Q: The target is large ribosomal subunit protein bL21, from Bacteria candidate phyla: MFAVIESKGFQYVVTKGQKIKIPAIIAEKGKEVEFDKVLMIKDNGKTLVGKPYVEGAKVKGIVKECGRFPKIVVFKFIRKEKYRRKRGHHQAFCEVEITSIQR

The starting minibinder has 92 residues: GPEGYEVFEGTWADFLEAFERRFDPNTPLFANLVATFLKKDLAKSPYVTDEERRFIDRLYDKYQDRNVQEPLSRREMRRIKRTIARVDRLEQ

Modelled complex:
């Protein structure tokens, strides 16, 4: 069984026990989080497809770590400013271990 | 009352049609969902060739990259549909 969840504008393919990194601080380390934006579940030969979300579906996880990604080069094209100087910034993240997928 | 989702049992083509009805095919979201389905489900079929499996792997890797914000190309979609049709025929 696997699910596809949406969090903070990104999609994640998840199974129980899998760790994902979400590019945001969503909770403190050790806290349980719930993902209610479930786009799809594959379960026992059946595929549940959301409209756009599978109602009643819940994906739960535990925040294992919060930190920052390595430096990212951000490039922005603006007609008046042209390209900005290449400068990395550290994107925050939470690593979440998926503990359950329920429908 | 109506379910807050749609259940699909059947062919790989039925599943793709369900996605086409629910999601805009010209979006990164659709690309991600289809690539995921192919990698996590279709690729496990014994009728998928090594060449098709390599294509599925490349597609999945591409559309799991958060920096890729483009839809499936027409060439990618045609190849997906051909693969699905061939596998569906063999699993009949």
């Amino acid at each position: 069984m696997f699910a596809v969840i949406e969090s903070k504008g990104f999609q994640y393919v998840v199974t129980k026990g899998q760790k994902i990194k979400i590019p945001a601080i969503i909770a403190e380390k050790g806290k349980e989080v719930e993902f209610d934006k479930v786009l799809m579940i594959k379960d026992n030969g059946k595929t549940l497809v959301g409209k756009p979300y599978v109602e009643g579906a819940k994906v739960k996880g535990i925040v294992k770590e919060c930190g920052r990604f390595p430096k990212i080069v951000v490039f922005k094209f603006i007609r008046k400013e042209k390209y900005r100087r290449k400068r990395g910034h550290h994107q925050a993240f939470c690593e979440v271990e998926i503990t359950s997928i329920q429908r | 009352g109506p379910e807050g989702y749609e259940v699909f049992e059947g062919t790989w083509a039925d599943f793709l049609e369900a996605f086409e009805r629910r999601f805009d095919p010209n979006t990164p979201l659709f690309a991600n969902l289809v690539a995921t389905f192919l990698k996590k489900d279709l690729a496990k079929s014994p009728y998928v060739t090594d060449e098709e499996r390599r294509f599925i792997d490349r597609l999945y890797d591409k559309y799991q990259d958060r920096n890729v914000q483009e839809p499936l190309s027409r060439r990618e979609m045609r190849r997906i549909k051909r693969t699905i049709a061939r596998v569906d025929r063999l699993e009949q």

What is the site like?

A: The target's strands offer hydrophobic side chains, including Phe2, Val4, Val13, Leu39, Met40, Leu48 and Val49, alongside positively charged Lys42, Lys46 and Lys51. All structures and binding effects here come from computation, not measurement. Each mutant is compared with the template, the best design so far.

Q: Which binds more strongly, p.Phe23Asp or the starting template?

A: The template, by prediction. The mutation replaces an aromatic ring in a binder loop with a small acid. Neither design can be placed reliably on the target, so contacts cannot explain the loss.

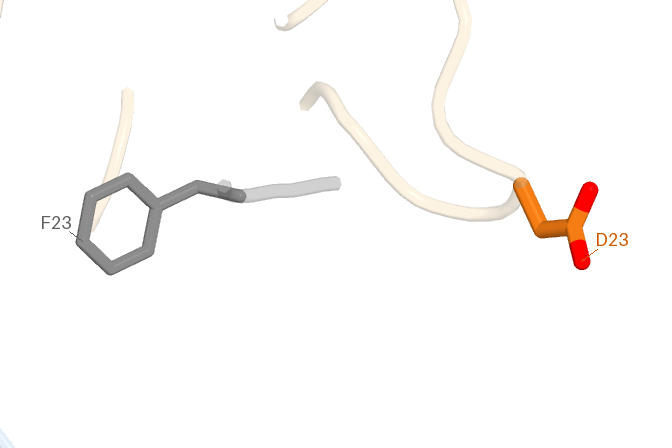
Close-up of p.Phe23Asp, with the old side chain gray and the new one orange; target residues, otherwise blue, are too distant to draw. Each close-up shows one of several predicted models, with close polar atoms joined by dashes; a bond that most other predictions lack is treated as absent in the text.

Q: Does p.Leu29Tyr strengthen, weaken or preserve binding?

A: Weakens, by this estimate. The binder's second helix receives a larger, more polar side chain, but its position on the target remains uncertain.

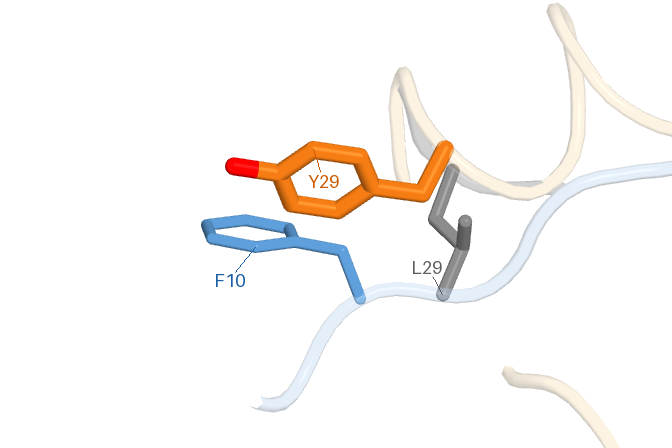
p.Leu29Tyr with target Phe10.

Q: Would you expect p.Glu3Leu/p.Phe23Ser to loosen the binder's hold?

A: Yes, it is predicted to loosen. One binder loop position loses a charge and another a ring. With no dependable binding arrangement, neither mutation can be singled out.

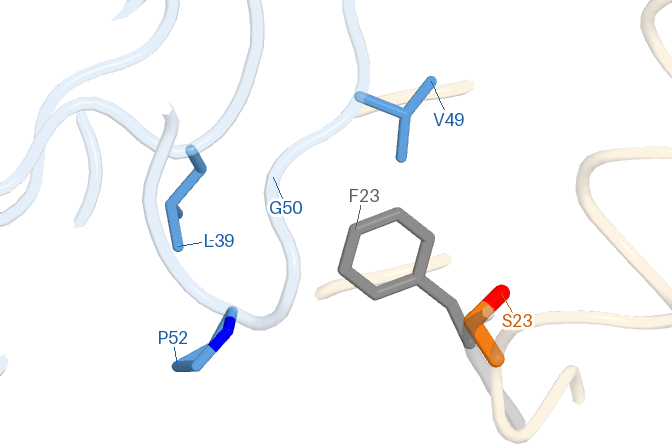
p.Phe23Ser with target Leu39, Val49, Gly50 and Pro52.

Q: With p.Phe23Ser alone, does the binder become less sticky?

A: Yes, less sticky in the model, and still not reliably placed. Since both serine and aspartate lose ground, binder position 23 probably prefers hydrophobic bulk.

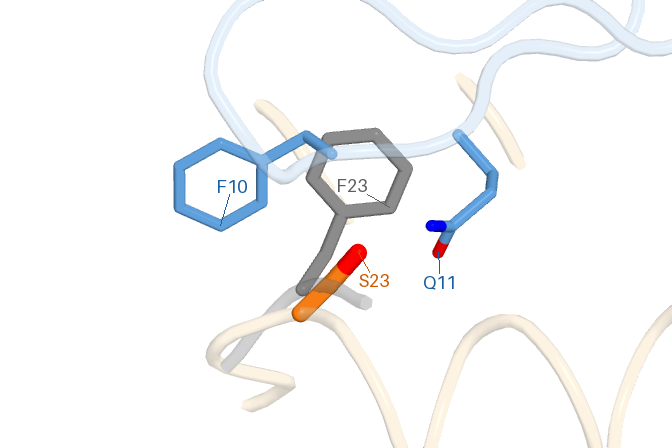
p.Phe23Ser with target Phe10 and Gln11.

Q: Rank p.Arg66Ala against the template: which binds more strongly?

A: The mutant is predicted to be far stronger and becomes the template. The binder now adopts a defined position, yet its loop residue Ala66 makes no lasting target contact. Removing a long, positive side chain may help indirectly, perhaps through the binder's own conformation.

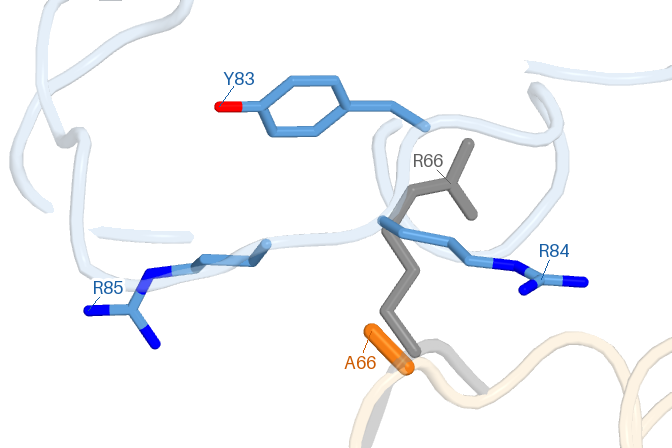
p.Arg66Ala with target Tyr83, Arg84 and Arg85.

Q: On that template, what is your estimate for p.Gly4Pro/p.Phe19Leu?

A: It weakens predicted binding. Binder Gly4, in a loop, makes a backbone hydrogen bond with target Lys51; Pro4 rests against target Glu55 instead. In the binder's first helix, Leu19 keeps phenylalanine's contact with target Met40. Some contacts form elsewhere, but binder Tyr5 loses its hydrogen bond to target Arg103, and binder Phe8 leaves target Val49. Proline's rigidity may be responsible, though it is not isolated.

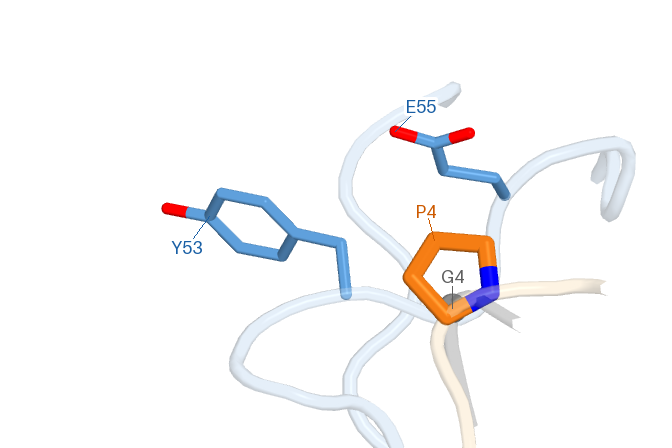
p.Gly4Pro with target Tyr53 and Glu55.

Q: Would p.Phe8Leu/p.Phe37Asn loosen the hold?

A: Yes, the modelled hold loosens greatly. In the template, the binder's strand residue Phe8 pairs its backbone with target Thr47 and touches Val49. Binder Phe37, in the second helix, lies against target Phe2, Val4, Val13 and Lys42. The mutant has no clear placement. Polar asparagine seems ill suited to that largely greasy patch, although either mutation could contribute.

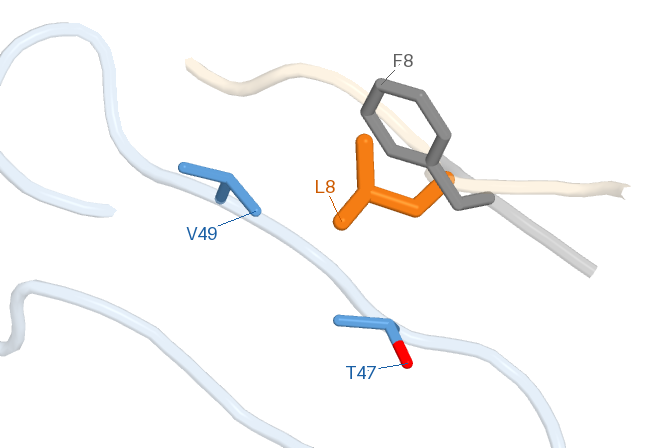
p.Phe8Leu with target Thr47 and Val49.

Q: Does p.Phe19Leu/p.Gln64Val make the binder less sticky?

A: No, it is computed to be about equally sticky, so the template stays. Binder Leu19 still meets target Met40, and Val64, in the third helix, grazes target Gln18 where glutamine had no regular partner. Elsewhere, binder Phe8 shifts its packing from target Val49 to Thr47, while binder Arg22 and Leu33 reach target Leu39 and Val13 respectively. Leucine appears tolerable at 19, at least in this pairing.

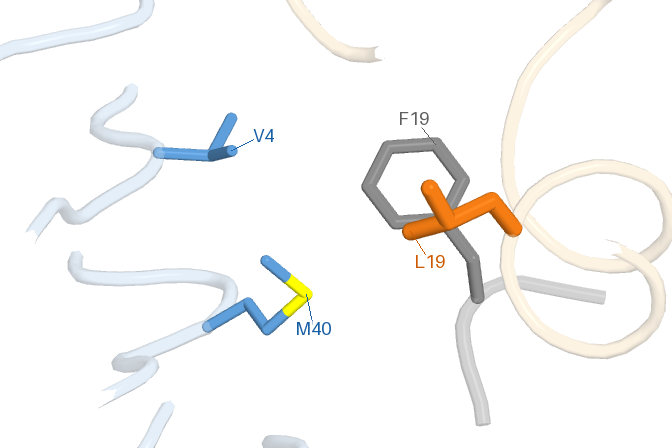
p.Phe19Leu with target Val4 and Met40.

Q: Which binds more strongly, p.Arg22Val/p.Asn32Ser or the template?

A: The template, by a wide predicted margin. Binder Arg22 extends from the first helix along target Val49 and Pro52, hydrogen bonding to the latter's backbone. Binder Asn32, in the second helix, has no consistent contact. The mutant's placement becomes uncertain, plausibly because valine lacks arginine's reach and side-chain hydrogen bond donors, though serine's effect is unknown.

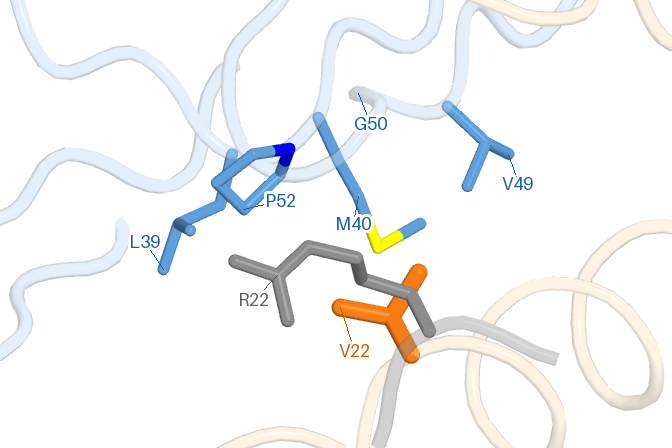
p.Arg22Val with target Leu39, Met40, Val49, Gly50 and Pro52.

Q: Does p.Arg22Ile/p.Gln64Met strengthen, weaken or preserve binding?

A: Weakens it sharply, by this estimate, leaving no trustworthy arrangement. Isoleucine offers hydrophobic surface but cannot reproduce arginine's hydrogen bond to target Pro52. Binder Gln64 had no stable contact to lose, so suspicion again falls on position 22, without proof.

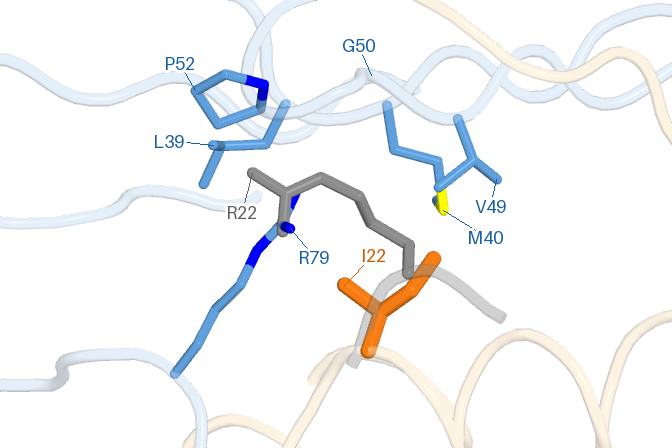
p.Arg22Ile with target residues including Val49, Gly50 and Pro52.

Q: Would you expect p.Gly10Leu/p.Tyr60Asp to loosen the hold?

A: Yes, a much looser hold is predicted. Binder Gly10, in the loop after the strand, shares a backbone hydrogen bond with target Gly45, while binder Tyr60, in the third helix, does not steadily touch the target. The mutant loses its defined placement. Leucine might crowd the loop, or aspartate might disturb the fold.

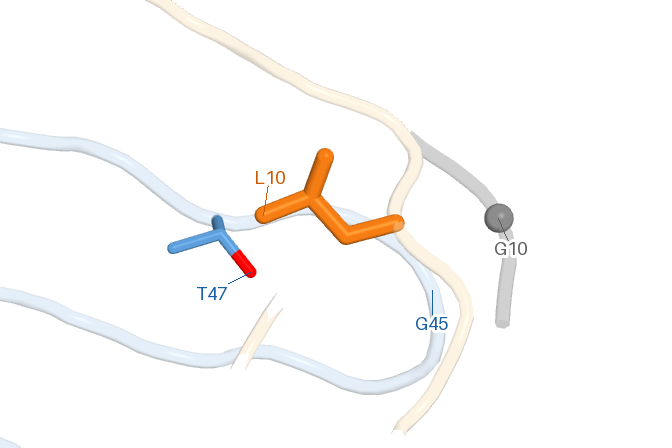
p.Gly10Leu with target Gly45 and Thr47.

Q: With p.Gly10Asn, does the binder become less sticky?

A: Yes, far less sticky by prediction. Replacing the partner of target Gly45 is enough to leave the complex unresolved. Both leucine and asparagine add a side chain, suggesting that this loop needs glycine's smallness or backbone freedom.

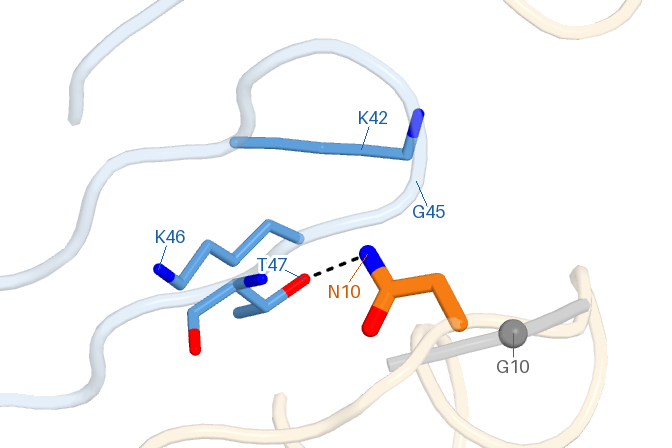
p.Gly10Asn with target Lys42, Gly45, Lys46 and Thr47.

Q: How does p.Leu29Phe/p.Asp61Glu rank against the template?

A: The template is expected to bind more strongly. Binder Leu29 touches target Gln11, and phenylalanine extends that to Val4, Tyr12 and Val13. Binder position 61, in the third helix, has no lasting contact either way. Despite further gains, binder Phe8 loses target Val49 and binder Phe23 loses target Leu39. Together with the tyrosine result, this suggests a ring fits poorly at 29, even when it touches more, although Glu61 may contribute.

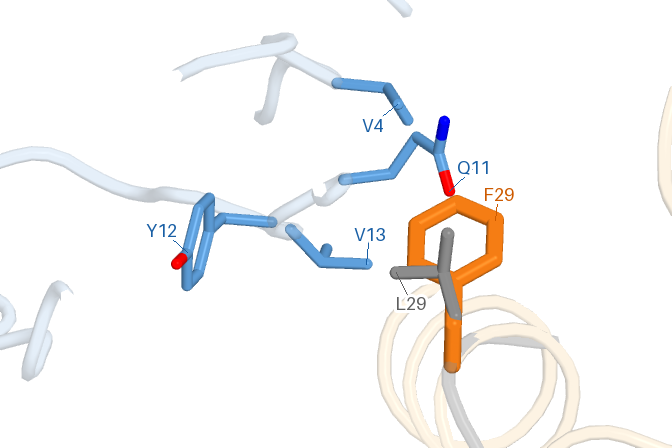
p.Leu29Phe with target Val4, Gln11, Tyr12 and Val13.

Q: What is your best estimate for p.Phe19Arg?

A: It greatly weakens computed binding. Binder Phe19 sits against target Met40, whereas the mutant cannot be positioned with confidence. Leucine preserved that contact, so the likely problem is pushing a charge into a hydrophobic spot.

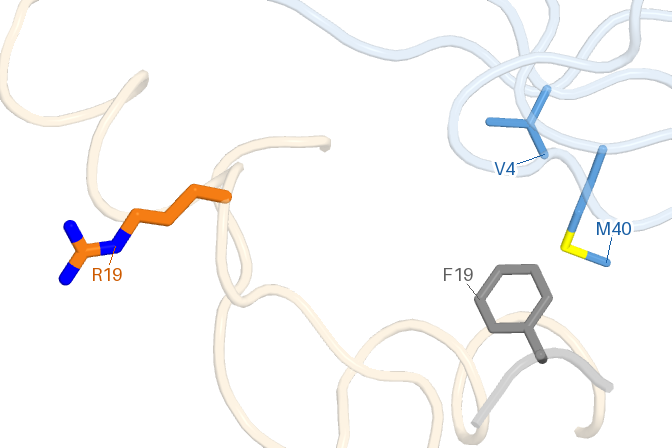
p.Phe19Arg, overlaid on the template's pose, with target Val4 and Met40.

Q: Would p.Gly4Pro/p.Gln64Val loosen the hold?

A: Yes, severely in the model. Binder Pro4 keeps the backbone bond to target Lys51 this time and adds Glu55, while binder Val64 has no regular partner. Binder Arg22 slips off target Val49, but binder Tyr5, Phe8 and Phe15 gain packing, so contacts hardly explain so large a drop. Both mutants carrying Pro4 fare worse, making it the likelier cause.

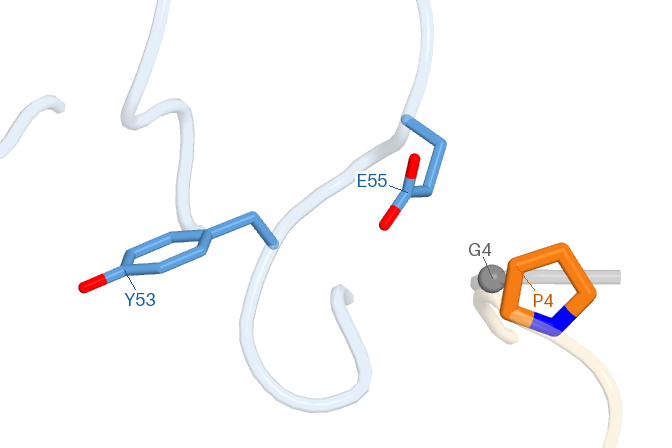
p.Gly4Pro with target Tyr53 and Glu55.

Q: Does p.Phe8Val/p.Leu90Ala make the binder less sticky?

A: No, it is predicted to be much stickier, and it becomes the template. Binder Val8 retains the backbone bond with target Thr47 but gives up Val49. Binder position 90, in the fourth helix, has no steady contact before or after. Binder Glu9 gains a salt bridge with target Lys46, and binder Leu29 and Leu33 reach target Val4 and Met40 respectively, while binder Glu6 and Val7 lose packing against target Lys51 and Lys46. Valine favors strand geometry and may improve the pairing, but the mutations' contributions cannot be separated.

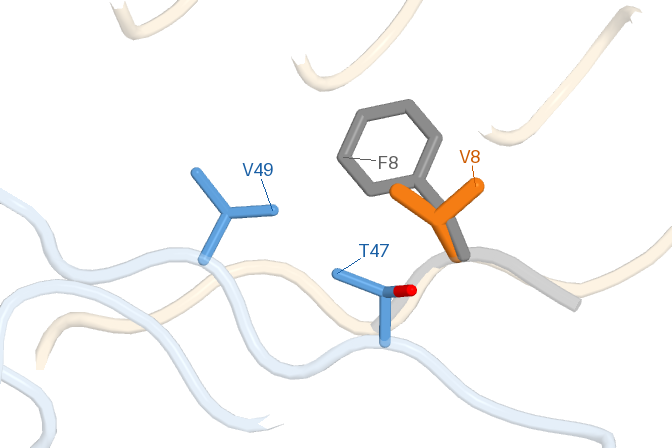
p.Phe8Val with target Thr47 and Val49.

Q: Which binds more strongly, p.Glu6Asp or this template?

A: Neither; they look about equivalent in the prediction, and the template stays. In the binder's strand, Asp6 keeps the backbone bond with target Val49 and adds packing and a salt bridge with Lys51. The cost of shedding water may offset that attraction.

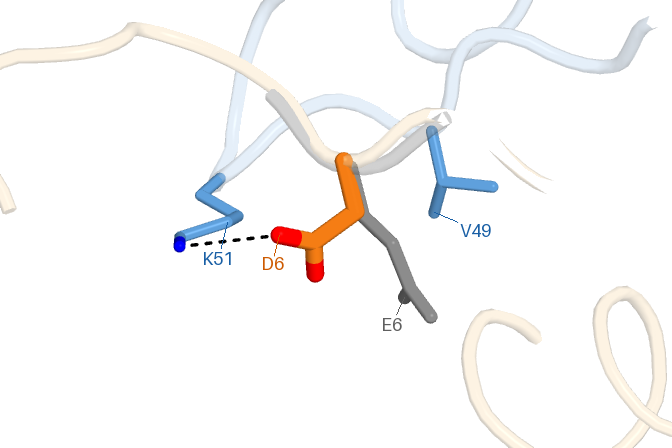
p.Glu6Asp with target Val49 and Lys51.

Q: Which design is best overall?

A: The one carrying p.Phe8Val/p.Arg66Ala/p.Leu90Ala, predicted to bind far better than the start through a confidently modelled interface: GPEGYEVVEGTWADFLEAFERRFDPNTPLFANLVATFLKKDLAKSPYVTDEERRFIDRLYDKYQDANVQEPLSRREMRRIKRTIARVDRAEQ

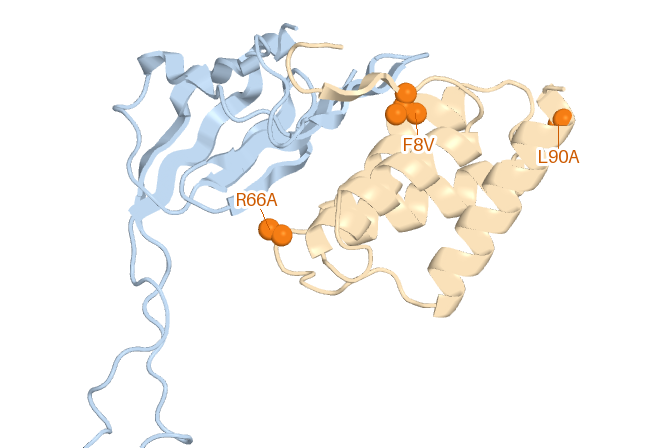
The final complex, with the target pale blue, the binder pale orange, and binder Val8, Ala66 and Ala90 as orange spheres.

Q: What does this target want from a binder?

A: The predictions favor strand pairing beside a hydrophobic helical face. Binder Gly4, Glu6 and Val8 bond backbone to backbone with target Lys51, Val49 and Thr47, while binder Tyr5 and Val7 cover target Leu48. Binder Phe19, Phe23, Leu29, Leu33 and Phe37 supply nonpolar side chains to the patch around target Phe2, Val4 and Met40, and binder Phe15 lies against target Lys42 and Gly45 through Thr47.

In the favored design, the binder's acidic Glu9 and Asp41 pair with target Lys46 and Lys42, and its long Arg22 donates hydrogen bonds to the backbone of target Gly50 and Pro52. Away from the interface, the predictions prefer binder Ala66, and Ala90 in combination with Val8.

They argue against small polar residues at binder position 23, arginine at 19 and replacing Gly10. Less certainly, they disfavor rings at 29, proline at 4 and losing Arg22 or Phe37. Extra contacts alone do not ensure stronger predicted binding.